Side-chain replacements in a minibinder against an actinomycete ATP-NAD kinase

This site on the ATP-NAD kinase of Actinomycetes poses a mixed chemical problem. A binder must satisfy the backbone hydrogen bonds of an exposed strand and cover a small aromatic and aliphatic patch, while accommodating both acidic and basic side chains nearby.

Target sequence: MGGRVGLHGTDDAALAQARDRGAEPVAPARARRALDRLHRAAPRLAVLTVEGPMGTDHVAALEGWDVATVPGVPGQNGATDGADTRAAVARMVEAGVRLVLFVGGDGTARDVAQALTRTVQPTTVVLGVPAGVKMHSGVFGVTPEAAGEAAARFLADDVSPTRTAEVVDRDEDGAVRLHATVAVPQVRHAVQAAKGGAGAAPPLELAGLGREVAEEMAPGRLYLLGPGTTVAAVGDALGVATTPLGVDAVLDGTLVAADASEAELLALLGQHPDATLVLGVVGGQGFLLGRGNQQLSPSVLRAVGTDRIEVLATPDKVAALDEPVLHVDVDDPDLAARLVGYHRVRTGRTRSTVLRVVA

Starting minibinder, 81 residues: DAIEIEDEEAGVSLSFFDDDDDDDSDFLELEIDENGRIVIHIYGASDEFLEEILEDLKRYKDDDDERIFLRVLEAFLNKRK

Predicted complex (target, then binder):
């Protein structure tokens, strides 16, 4: 088992919320779930952590680990602040840990990332144990157990694959914004993609997807941009203001109709019959058509052609689907049948997958 | 186990990861790597899944990258038979 692991936990928001409701804190239980899984998979491990309830107390019962300490945060009732986190992580990095495993939320991820930018050890890899359910950064395991397993797989070899992940957090104005990028273990489906809420700043992968679609646009071809934040990234890349709920038309990088009606769409398609429709995915059920885009009538869809539809969905939207399918609800059975089957889904700047469309 | 197919003229590589332990893991991913090469990752996929993809994705016949992908996938299926 290669390398020493830096372990650090903080739980400011989740602890405050649990105490307000009279419930037990959630983060310690989640930390234990991750550490139990890691211990089962790596029963001999060198661990560097802080003294006390946010460090050594979590590992005391896990036999076989070689546990050492760094000067910790003198937390009353287990509370820590960002400066304490940054100091602990900096010492762990200086000690040469291969992986910093932290327990917390987006704010903790931001503090960990800041500590990394102040060191000369660029190879340190990060992984978060999710302390709650409303975390947006791409550094967390999808579950505490997934984080423990990803850590174990990463540490099993002296050289393990990594990828760049986003650290995002909610700023004072309520917007979720990108604050940093860090290296995380490359373990499929074990590490969460960054989540964006409605109106959140796009993650780097979403911006890259928008740029790629914009760069691939053919001269003279009409592009109909559907509603939603994923498709809005194409408008951002073109420098045009699209509408959140409408269908917008673009020709040669220029907005030629905003929030177009069915009639406007049909007129444009008559003038530009070689057109492409760009659609995002709506909701956890995964609707492509028939939920808030009714201006894309059967007549419009026939004018575009079912072979000229580009589907965009971020990896986190694909992972969050109730089933691995996309739905169409179109009041034309023959058209719906032509849409059924596997479709290419663009998931990032250089990435795509396939999903089955069902009617 | 990984199966790799290279087509240097088309700039394509295909990696197949056959996970016989989990039939629910049928999944396909297409990437373009740092050298502009089209990279295809296939996970635990049955011949039926791949044949449906090969037929359904013909709808993108005017896309050069998609044509290359379909050619490589067809060659991979022929080798498995």
């Amino acid at each position: 088992m290669g390398g020493r692991v830096g372990l650090h936990g903080t739980d400011d928001a989740a602890l405050a919320q649990a105490r307000d409701r009279g419930a037990e804190p959630v983060a310690p239980a989640r930390a234990r779930r991750a550490l139990d899984r890691l211990h089962r998979a790596a029963p001999r491990l060198a661990v560097l952590t802080v003294e006390g309830p946010m460090g050594t107390d979590h590992v005391a019962a896990l036999e076989g680990w070689d546990v050492a300490t760094v000067p910790g945060v003198p937390g009353q009732n287990g509370a820590t602040d960002g400066a304490d986190t940054r100091a602990a992580v900096a010492r762990m990095v200086e000690a040469g840990v291969r992986l910093v495993l932290f327990v917390g939320g987006d704010g903790t991820a931001r503090d960990v990332a800041q500590a990394l930018t102040r060191t000369v050890q660029p190879t340190t890899v990060v992984l978060g144990v999710p302390a709650g359910v409303k975390m947006h950064s791409g550094v967390f395991g999808v579950t505490p157990e997934a984080a423990g397993e990803a850590a174990a797989r990463f540490l099993a070899d002296d050289v393990s694959p990594t990828r760049t992940a986003e650290v995002v957090d909610r700023d004072e104005d309520g917007a979720v914004r990108l604050h940093a990028t860090v290296a995380v273990p490359q373990v499929r489906h074990a590490v969460q993609a960054a989540k964006g809420g409605a109106g959140a700043a796009p993650p780097l992968e979403l911006a890259g997807l928008g740029r790629e679609v914009a760069e691939e646009m053919a001269p003279g071809r009409l592009y109909l941009l559907g509603p939603g934040t994923t498709v809005a990234a194409v408008g951002d890349a073109l420098g045009v203001a699209t509408t959140p709920l409408g269908v917008d038309a673009v020709l040669d990088g220029t907005l030629v109709a905003a929030d177009a009606s069915e009639a406007e769409l049909l007129a444009l398609l008559g003038q530009h019959p070689d057109a492409t429709l760009v659609l995002g995915v709506v909701g956890g059920q995964g609707f492509l058509l028939g939920r808030g885009n009714q201006q894309l009538s059967p007549s419009v869809l026939r004018a575009v052609g079912t072979d000229r539809i580009e589907v965009l969905a971020t990896p986190d939207k694909v992972a969050a689907l109730d089933e691995p399918v996309l739905h169409v609800d179109v009041d034309d059975p023959d058209l719906a049948a032509r849409l059924v089957g596997y479709h290419r889904v663009r998931t990032g700047r250089t990435r795509s997958t396939v999903l089955r469309v069902v009617a | 186990d990984a199966i790799e197919i290279e087509d240097e003229e088309a700039g394509v590589s295909l990696s197949f990861f056959d996970d016989d332990d989990d039939d629910d893991s049928d999944f396909l991913e297409l990437e373009i790597d740092e050298n502009g090469r089209i990279v295809i990752h296939i996970y635990g996929a049955s011949d039926e899944f791949l044949e449906e993809i090969l037929e359904d994705l013909k709808r993108y016949k005017d896309d050069d990258d998609e044509r290359i992908f379909l050619r490589v996938l067809e060659a991979f299926l022929n080798k498995r038979k």

All structures and effects described here are computed predictions, plausible but untested by experiment. Each step modifies the parent, meaning the best design so far, and every replacement is in the binder.

Step 1. Glu29→Asp + Leu30→Phe + Glu66→Thr alters the third strand and second helix. Glu29 and Glu66 form salt bridges with target Arg351 and Arg344, respectively, and Leu30 pairs its backbone with target Ser352. The variant is predicted to bind better and becomes the parent. In a shifted pose, Phe30 keeps the backbone bond and lies against target Arg344 and Ser352, Asp29 meets target Thr353, and Thr66 grazes Arg344. The ring's packing may outweigh the lost salt bridges, although its contribution is not isolated.

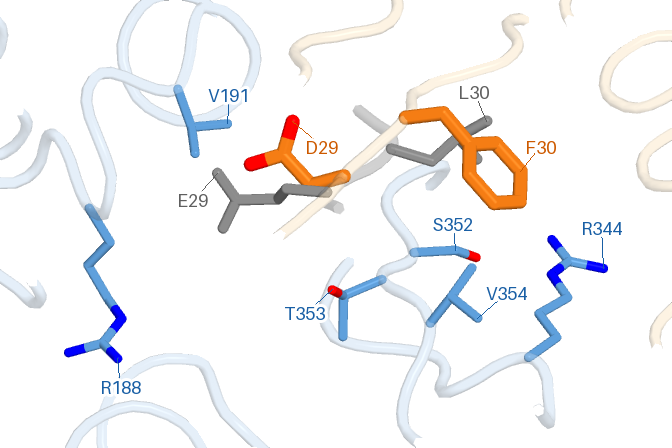
Leu30→Phe + Glu29→Asp near target Arg344, Ser352 and Thr353, with the old binder overlaid on the new pose, old side chains gray, new ones orange and target residues blue. Only one of the repeated predictions is pictured each time, with dashes for its possible hydrogen bonds; the text counts only contacts that most of the models share.

Step 2. Ser25→Tyr + Asp29→Leu replaces a loop serine with no stable contact and the strand aspartate resting on target Thr353. Modelling suggests much poorer binding, and the parent stays. The variant cannot be placed reliably on the target, so no contacts are available to explain the loss.

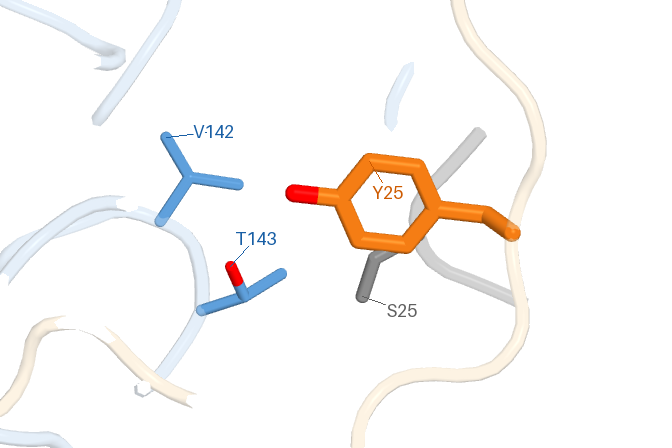
Ser25→Tyr near target Val142 and Thr143, with the variant overlaid on the earlier pose.

Step 3. In Phe17→Gln + Asp24→Ala + Arg59→Gly, only Arg59, in the first helix, starts with steady contacts: it touches target His343 and hydrogen-bonds to the backbone of target Arg338. The combination is predicted to be unfavorable for binding and is discarded. The pose moves, and none of the new residues engages the target. Glycine removes the arginine's contacts and may also destabilize the helix.

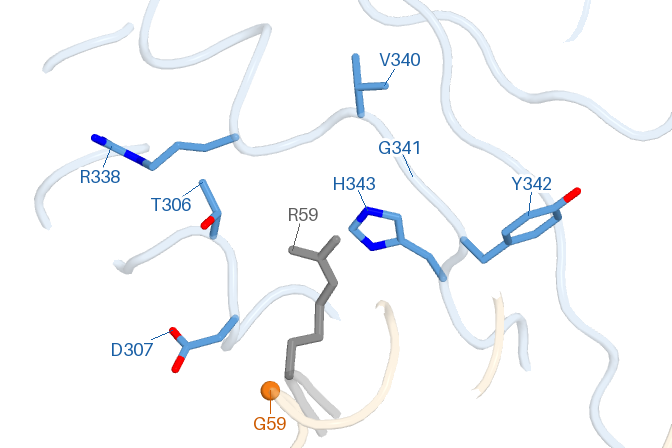
Arg59→Gly beside target Asp307, Arg338 and His343.

Step 4. Asp19→Tyr + His41→Ile + Arg59→Trp changes the same arginine, along with loop and fourth-strand residues that lack steady contacts. The variant is dropped, with far weaker predicted binding. No dependable pose emerges. Tryptophan may fit poorly in the arginine's polar surroundings, but any of the replacements could be responsible.

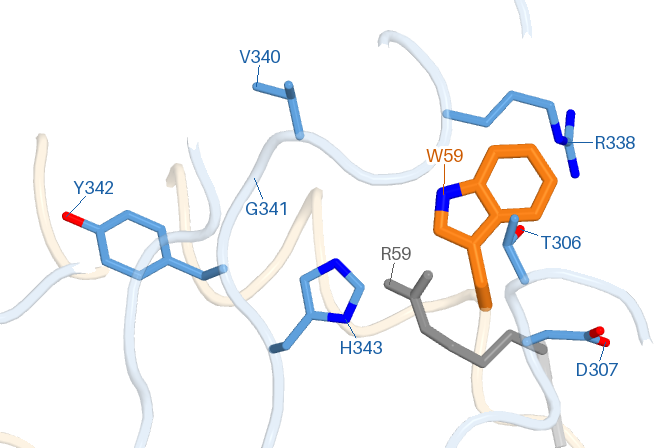
Arg59→Trp beside target Asp307, Arg338 and His343.

Step 5. Asp65→Lys reverses a charge in the second helix, where the aspartate pairs with target Arg344 but also sits near target Glu216. The calculation suggests better binding, and Lys65 is carried forward. It forms salt bridges with target Glu212 and Glu216, and as the pose adjusts, binder Tyr60 and Thr66 gain hydrogen bonds to target Arg344. Turning repulsion into attraction probably explains the benefit of this single replacement.

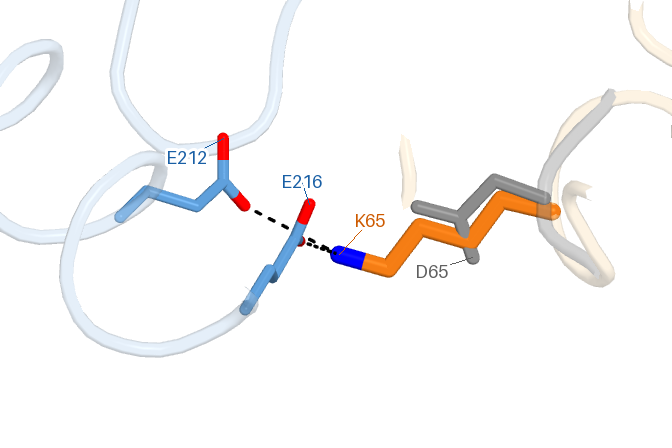
Asp65→Lys with target Glu212 and Glu216, the old binder overlaid on the new pose.

Step 6. Tyr60→Met + Lys61→Glu alters the end of the first helix and the following loop. Tyr60 packs against and hydrogen-bonds to target His343 and Arg344, while Lys61 pairs with target Asp307. The change is computed to be unfavorable for binding and is not kept. In a shifted pose, Met60 touches target Asp307 and His343, while Glu61 pairs with target Arg221 and Arg308 but approaches target Asp274. The new salt bridges apparently fail to offset this repulsion and the lost tyrosine contacts.

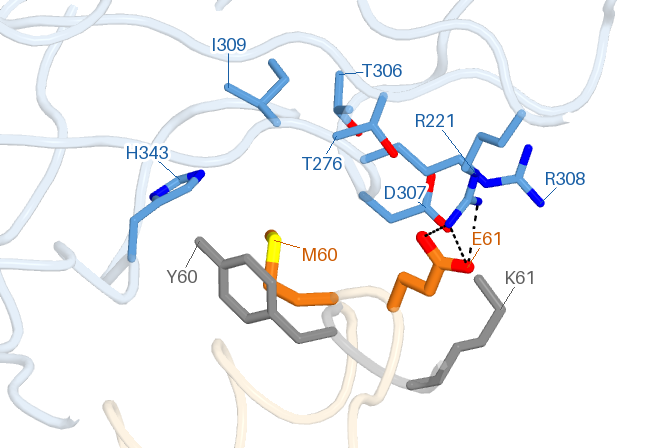
Tyr60→Met + Lys61→Glu among target Arg221, Asp307, Arg308 and His343.

Step 7. Glu52→Asp + Arg59→Lys + Lys61→Glu changes residues in and just after the first helix that contact target Tyr342, His343 and Asp307, respectively. The variant is expected to bind worse and is dropped. The pose shifts, with Asp52 still on target Tyr342, Lys59 against target Asp307 and Glu61 unpartnered. Losing the Lys61 salt bridge and the arginine's packing may both contribute.

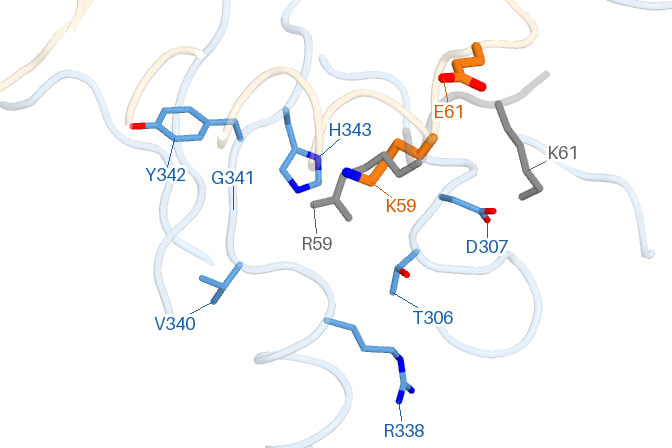
Arg59→Lys + Lys61→Glu near target Asp307, Tyr342 and His343.

Step 8. Ser15→Asn + Leu28→Met + Arg59→Gln replaces an unengaged second-strand serine, a third-strand leucine whose backbone bonds to target Thr353, and the arginine on target His343. Modelling points to much poorer binding, so the parent stands. Asn15 remains free, and Met28 keeps the backbone bond while touching target Val354. Gln59 only brushes the target in the altered pose, making its weakened contact a plausible but unisolated cause.

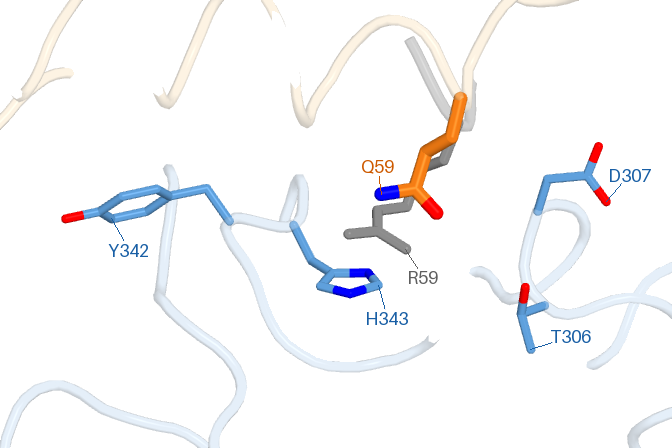
Arg59→Gln near target Thr306, Asp307, Tyr342 and His343, the old binder overlaid on the new pose.

Step 9. Asp20→Pro + His41→Ile changes a loop residue and a fourth-strand residue, neither in steady contact with the target. The pair is predicted to be favorable for binding, and both are retained. Ile41 settles against target His189, and Pro20 skims target Arg33. In the shifted pose, binder Asp19 forms salt bridges with target Arg30 and Arg33, and binder Asp21 with Arg30. Proline may orient the acidic loop while isoleucine adds nonpolar contact. Ile41 also appears in step 4, so it does not guarantee a gain.

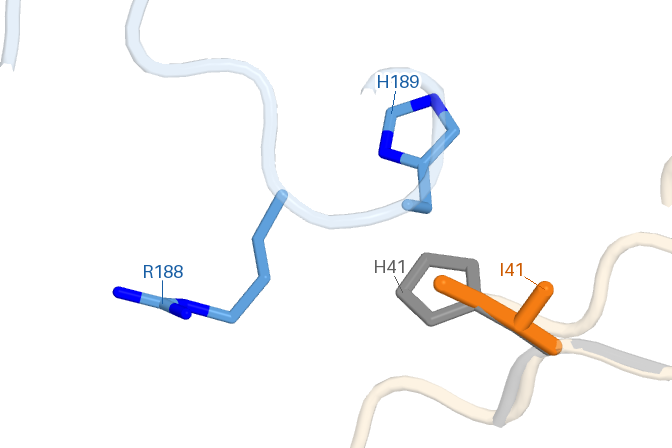
His41→Ile beside target Arg188 and His189, the old binder overlaid on the new pose.

Step 10. Asp1→Arg + Asp56→Met replaces the terminal residue, which grazes target Glu145, and a first-helix aspartate that lies against target Gly341 and Tyr342 and hydrogen-bonds to the latter's backbone. The variant is rejected, as it is predicted to bind far worse. Its placement is too uncertain to assign contacts. Methionine is a poor hydrogen-bond acceptor, so loss of that bond is one possible reason.

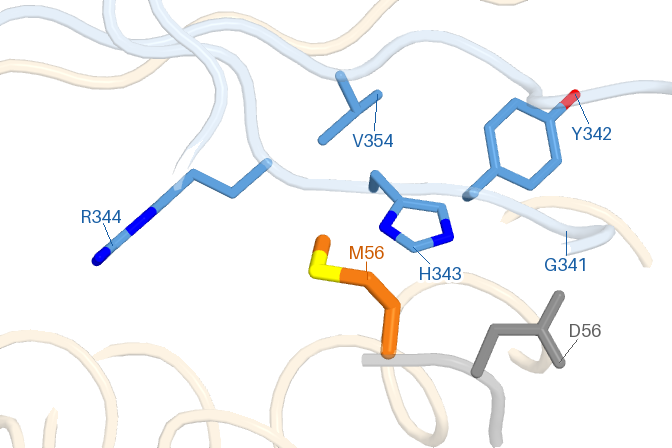
Asp56→Met beside target Gly341, Tyr342 and His343.

Step 11. In Ser15→Lys + Arg59→Lys + Lys61→Glu, Ser15 starts in light contact with target His189, and Lys61 now has no steady partner. Arg59 touches target Asp307 and His343 and bonds to the target Arg338 backbone. The calculation suggests much poorer binding, and the parent is kept. Lys15 pairs with target Glu149 but lies near target Arg153, Lys59 keeps the packing without the hydrogen bond, and Glu61 is unengaged. Repulsion and the missing bond may both count against the variant.

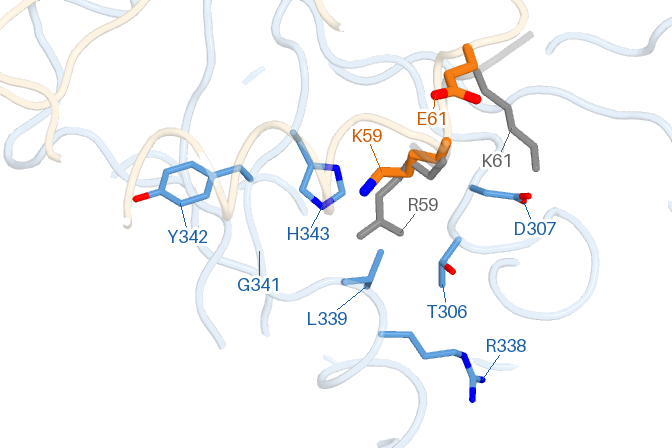
Arg59→Lys + Lys61→Glu near target Asp307, Arg338 and His343.

Step 12. Ile53→Val + Arg59→Lys changes that arginine again and shortens a first-helix residue lying on target Tyr342 and Val354. The pair is predicted to be strongly unfavorable for binding and is discarded. Val53 keeps the same neighbors, while Lys59 touches target His343 and bonds to the backbone of target Tyr342 instead of Arg338. Looser packing is possible, but these modest contact changes do not readily explain so large a loss.

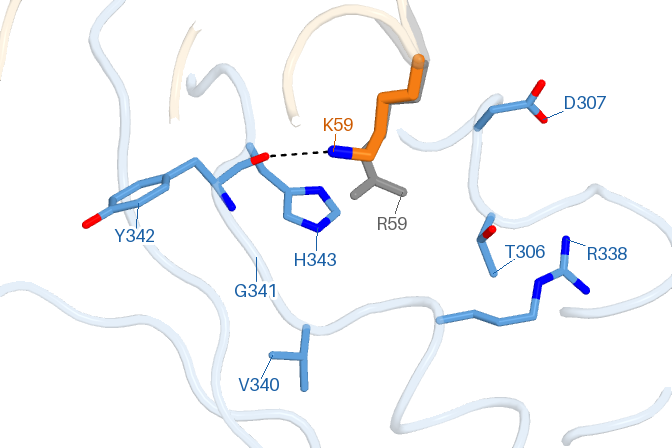
Arg59→Lys beside target Arg338, Tyr342 and His343.

Step 13. Asp22→Tyr replaces a residue of the acidic loop that rests against target Val133. The variant binds worse in the model and is dropped. Tyr22 lies against target Arg30 instead. A small, negative side chain probably suits this arginine-bearing surface better than a bulky neutral ring.

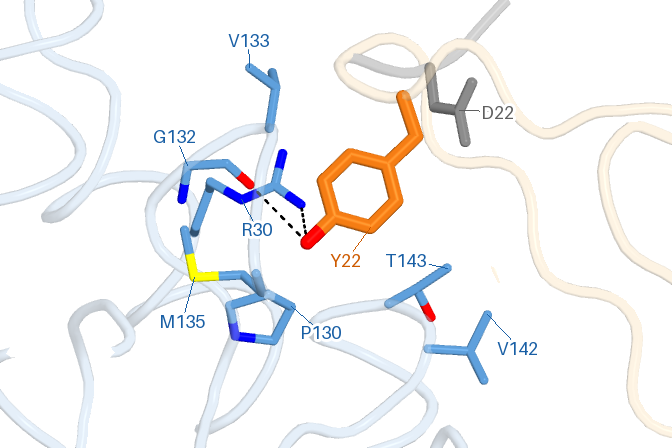
Asp22→Tyr among target Arg30, Val133 and Val142.

Step 14. Asp18→Pro + Phe27→Tyr + Tyr60→Met replaces a second-strand aspartate grazing target Arg33, a third-strand ring on target Val142, and the tyrosine on target His343 and Arg344. Modelling suggests poorer binding, leaving the parent unchanged. Pro18 has no stable contact, Tyr27 only skims target His189 and Thr353, and Met60 meets target Thr306, Leu339 and His343. Binder Asp21 also loses its salt bridge to target Arg30, so the cost may be spread over several sites.

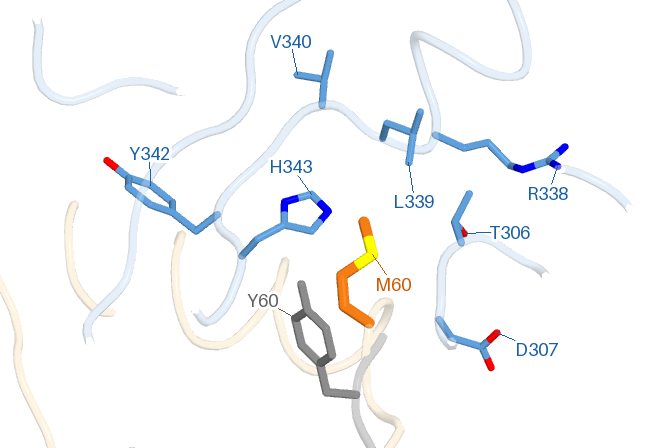
Tyr60→Met near target Thr306, Leu339 and His343, the old binder overlaid on the new pose.

Step 15. Tyr60→Met alone replaces the residue that covers target His343 and Arg344 and bonds to the latter's backbone. It is predicted to be unfavorable for binding and is not adopted. Met60 touches target Asp307 and His343 but not Arg344, and binder Leu57 and Arg59 also lose contacts. The tyrosine seems both to anchor the helix and to position its neighbors, consistent with steps 6 and 14.

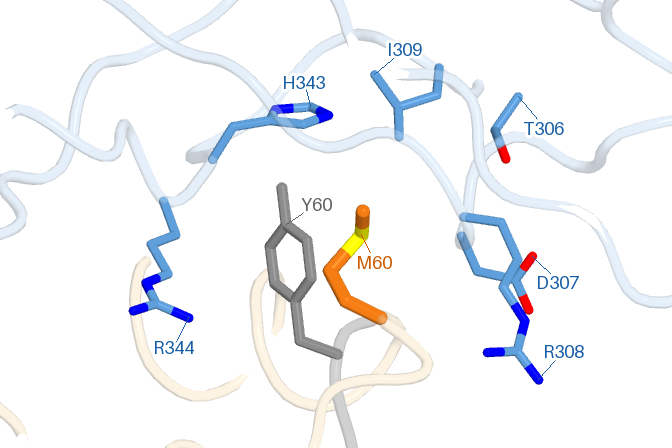
Tyr60→Met beside target Asp307, His343 and Arg344.

Step 16. Ser15→Lys + Ile53→Val + Asp62→Gln changes the serine near target His189, the isoleucine on target Tyr342 and Val354, and a loop aspartate paired with target Arg308. The variant is expected to bind far worse and is dropped. Val53 keeps its neighbors, but Lys15 and Gln62 find no steady partner, and the pose shifts, separating binder Asp19 and Asp21 from their target arginines. The lost salt bridges offer a likely explanation, though no single replacement can be blamed.

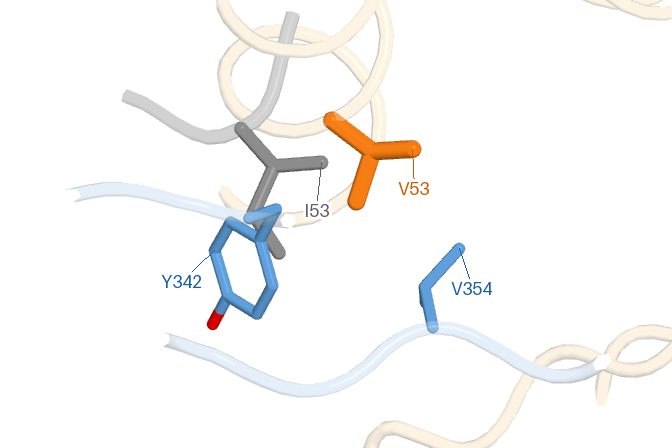
Ile53→Val against target Tyr342 and Val354.

The best design is that of step 9, carrying Asp20→Pro + Glu29→Asp + Leu30→Phe + His41→Ile + Asp65→Lys + Glu66→Thr. It is predicted to bind far better than the starting design, and its interface is modelled with confidence.

Final sequence: DAIEIEDEEAGVSLSFFDDPDDDDSDFLDFEIDENGRIVIIIYGASDEFLEEILEDLKRYKDDDKTRIFLRVLEAFLNKRK

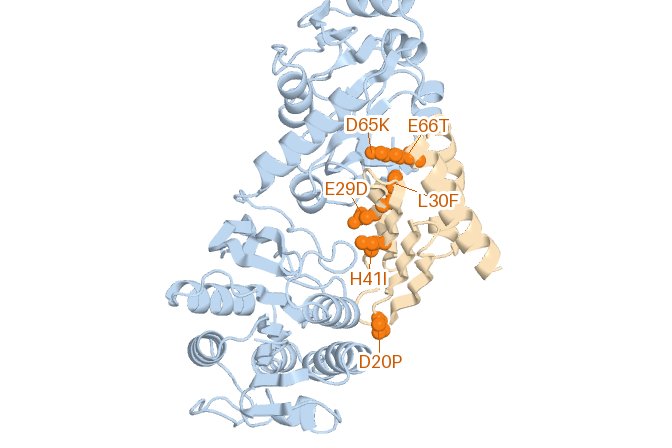
The final complex, with the target pale blue, the binder pale orange and side chains that differ from the start as orange spheres.

The predictions favor a binder whose third strand, through residues 28, 30 and 32, pairs its backbone with target Thr350 to Val354. Alongside it, nonpolar binder residues Phe49, Ile53 and Leu57 cover the patch around target Tyr342 and Val354, while binder Asp56, Arg59 and Tyr60 hydrogen-bond to the target backbone.

Single replacements give the clearest preferences: a positive side chain at binder position 65 facing target Glu212 and Glu216, tyrosine over methionine at 60, and aspartate over tyrosine at 22. Combined replacements lend weaker support to an aromatic ring at 30, a nonpolar side chain at 41, and proline at 20 between aspartates facing target Arg30 and Arg33. Every variant that replaces binder Arg59, shortens Ile53, or removes the charge of Asp56 or Asp62 has poorer predicted binding, although always alongside other changes. The predictions therefore favor preserving these side chains, avoiding even conservative replacements at 53 and 59, and keeping negative charge away from target Glu212 and Glu216.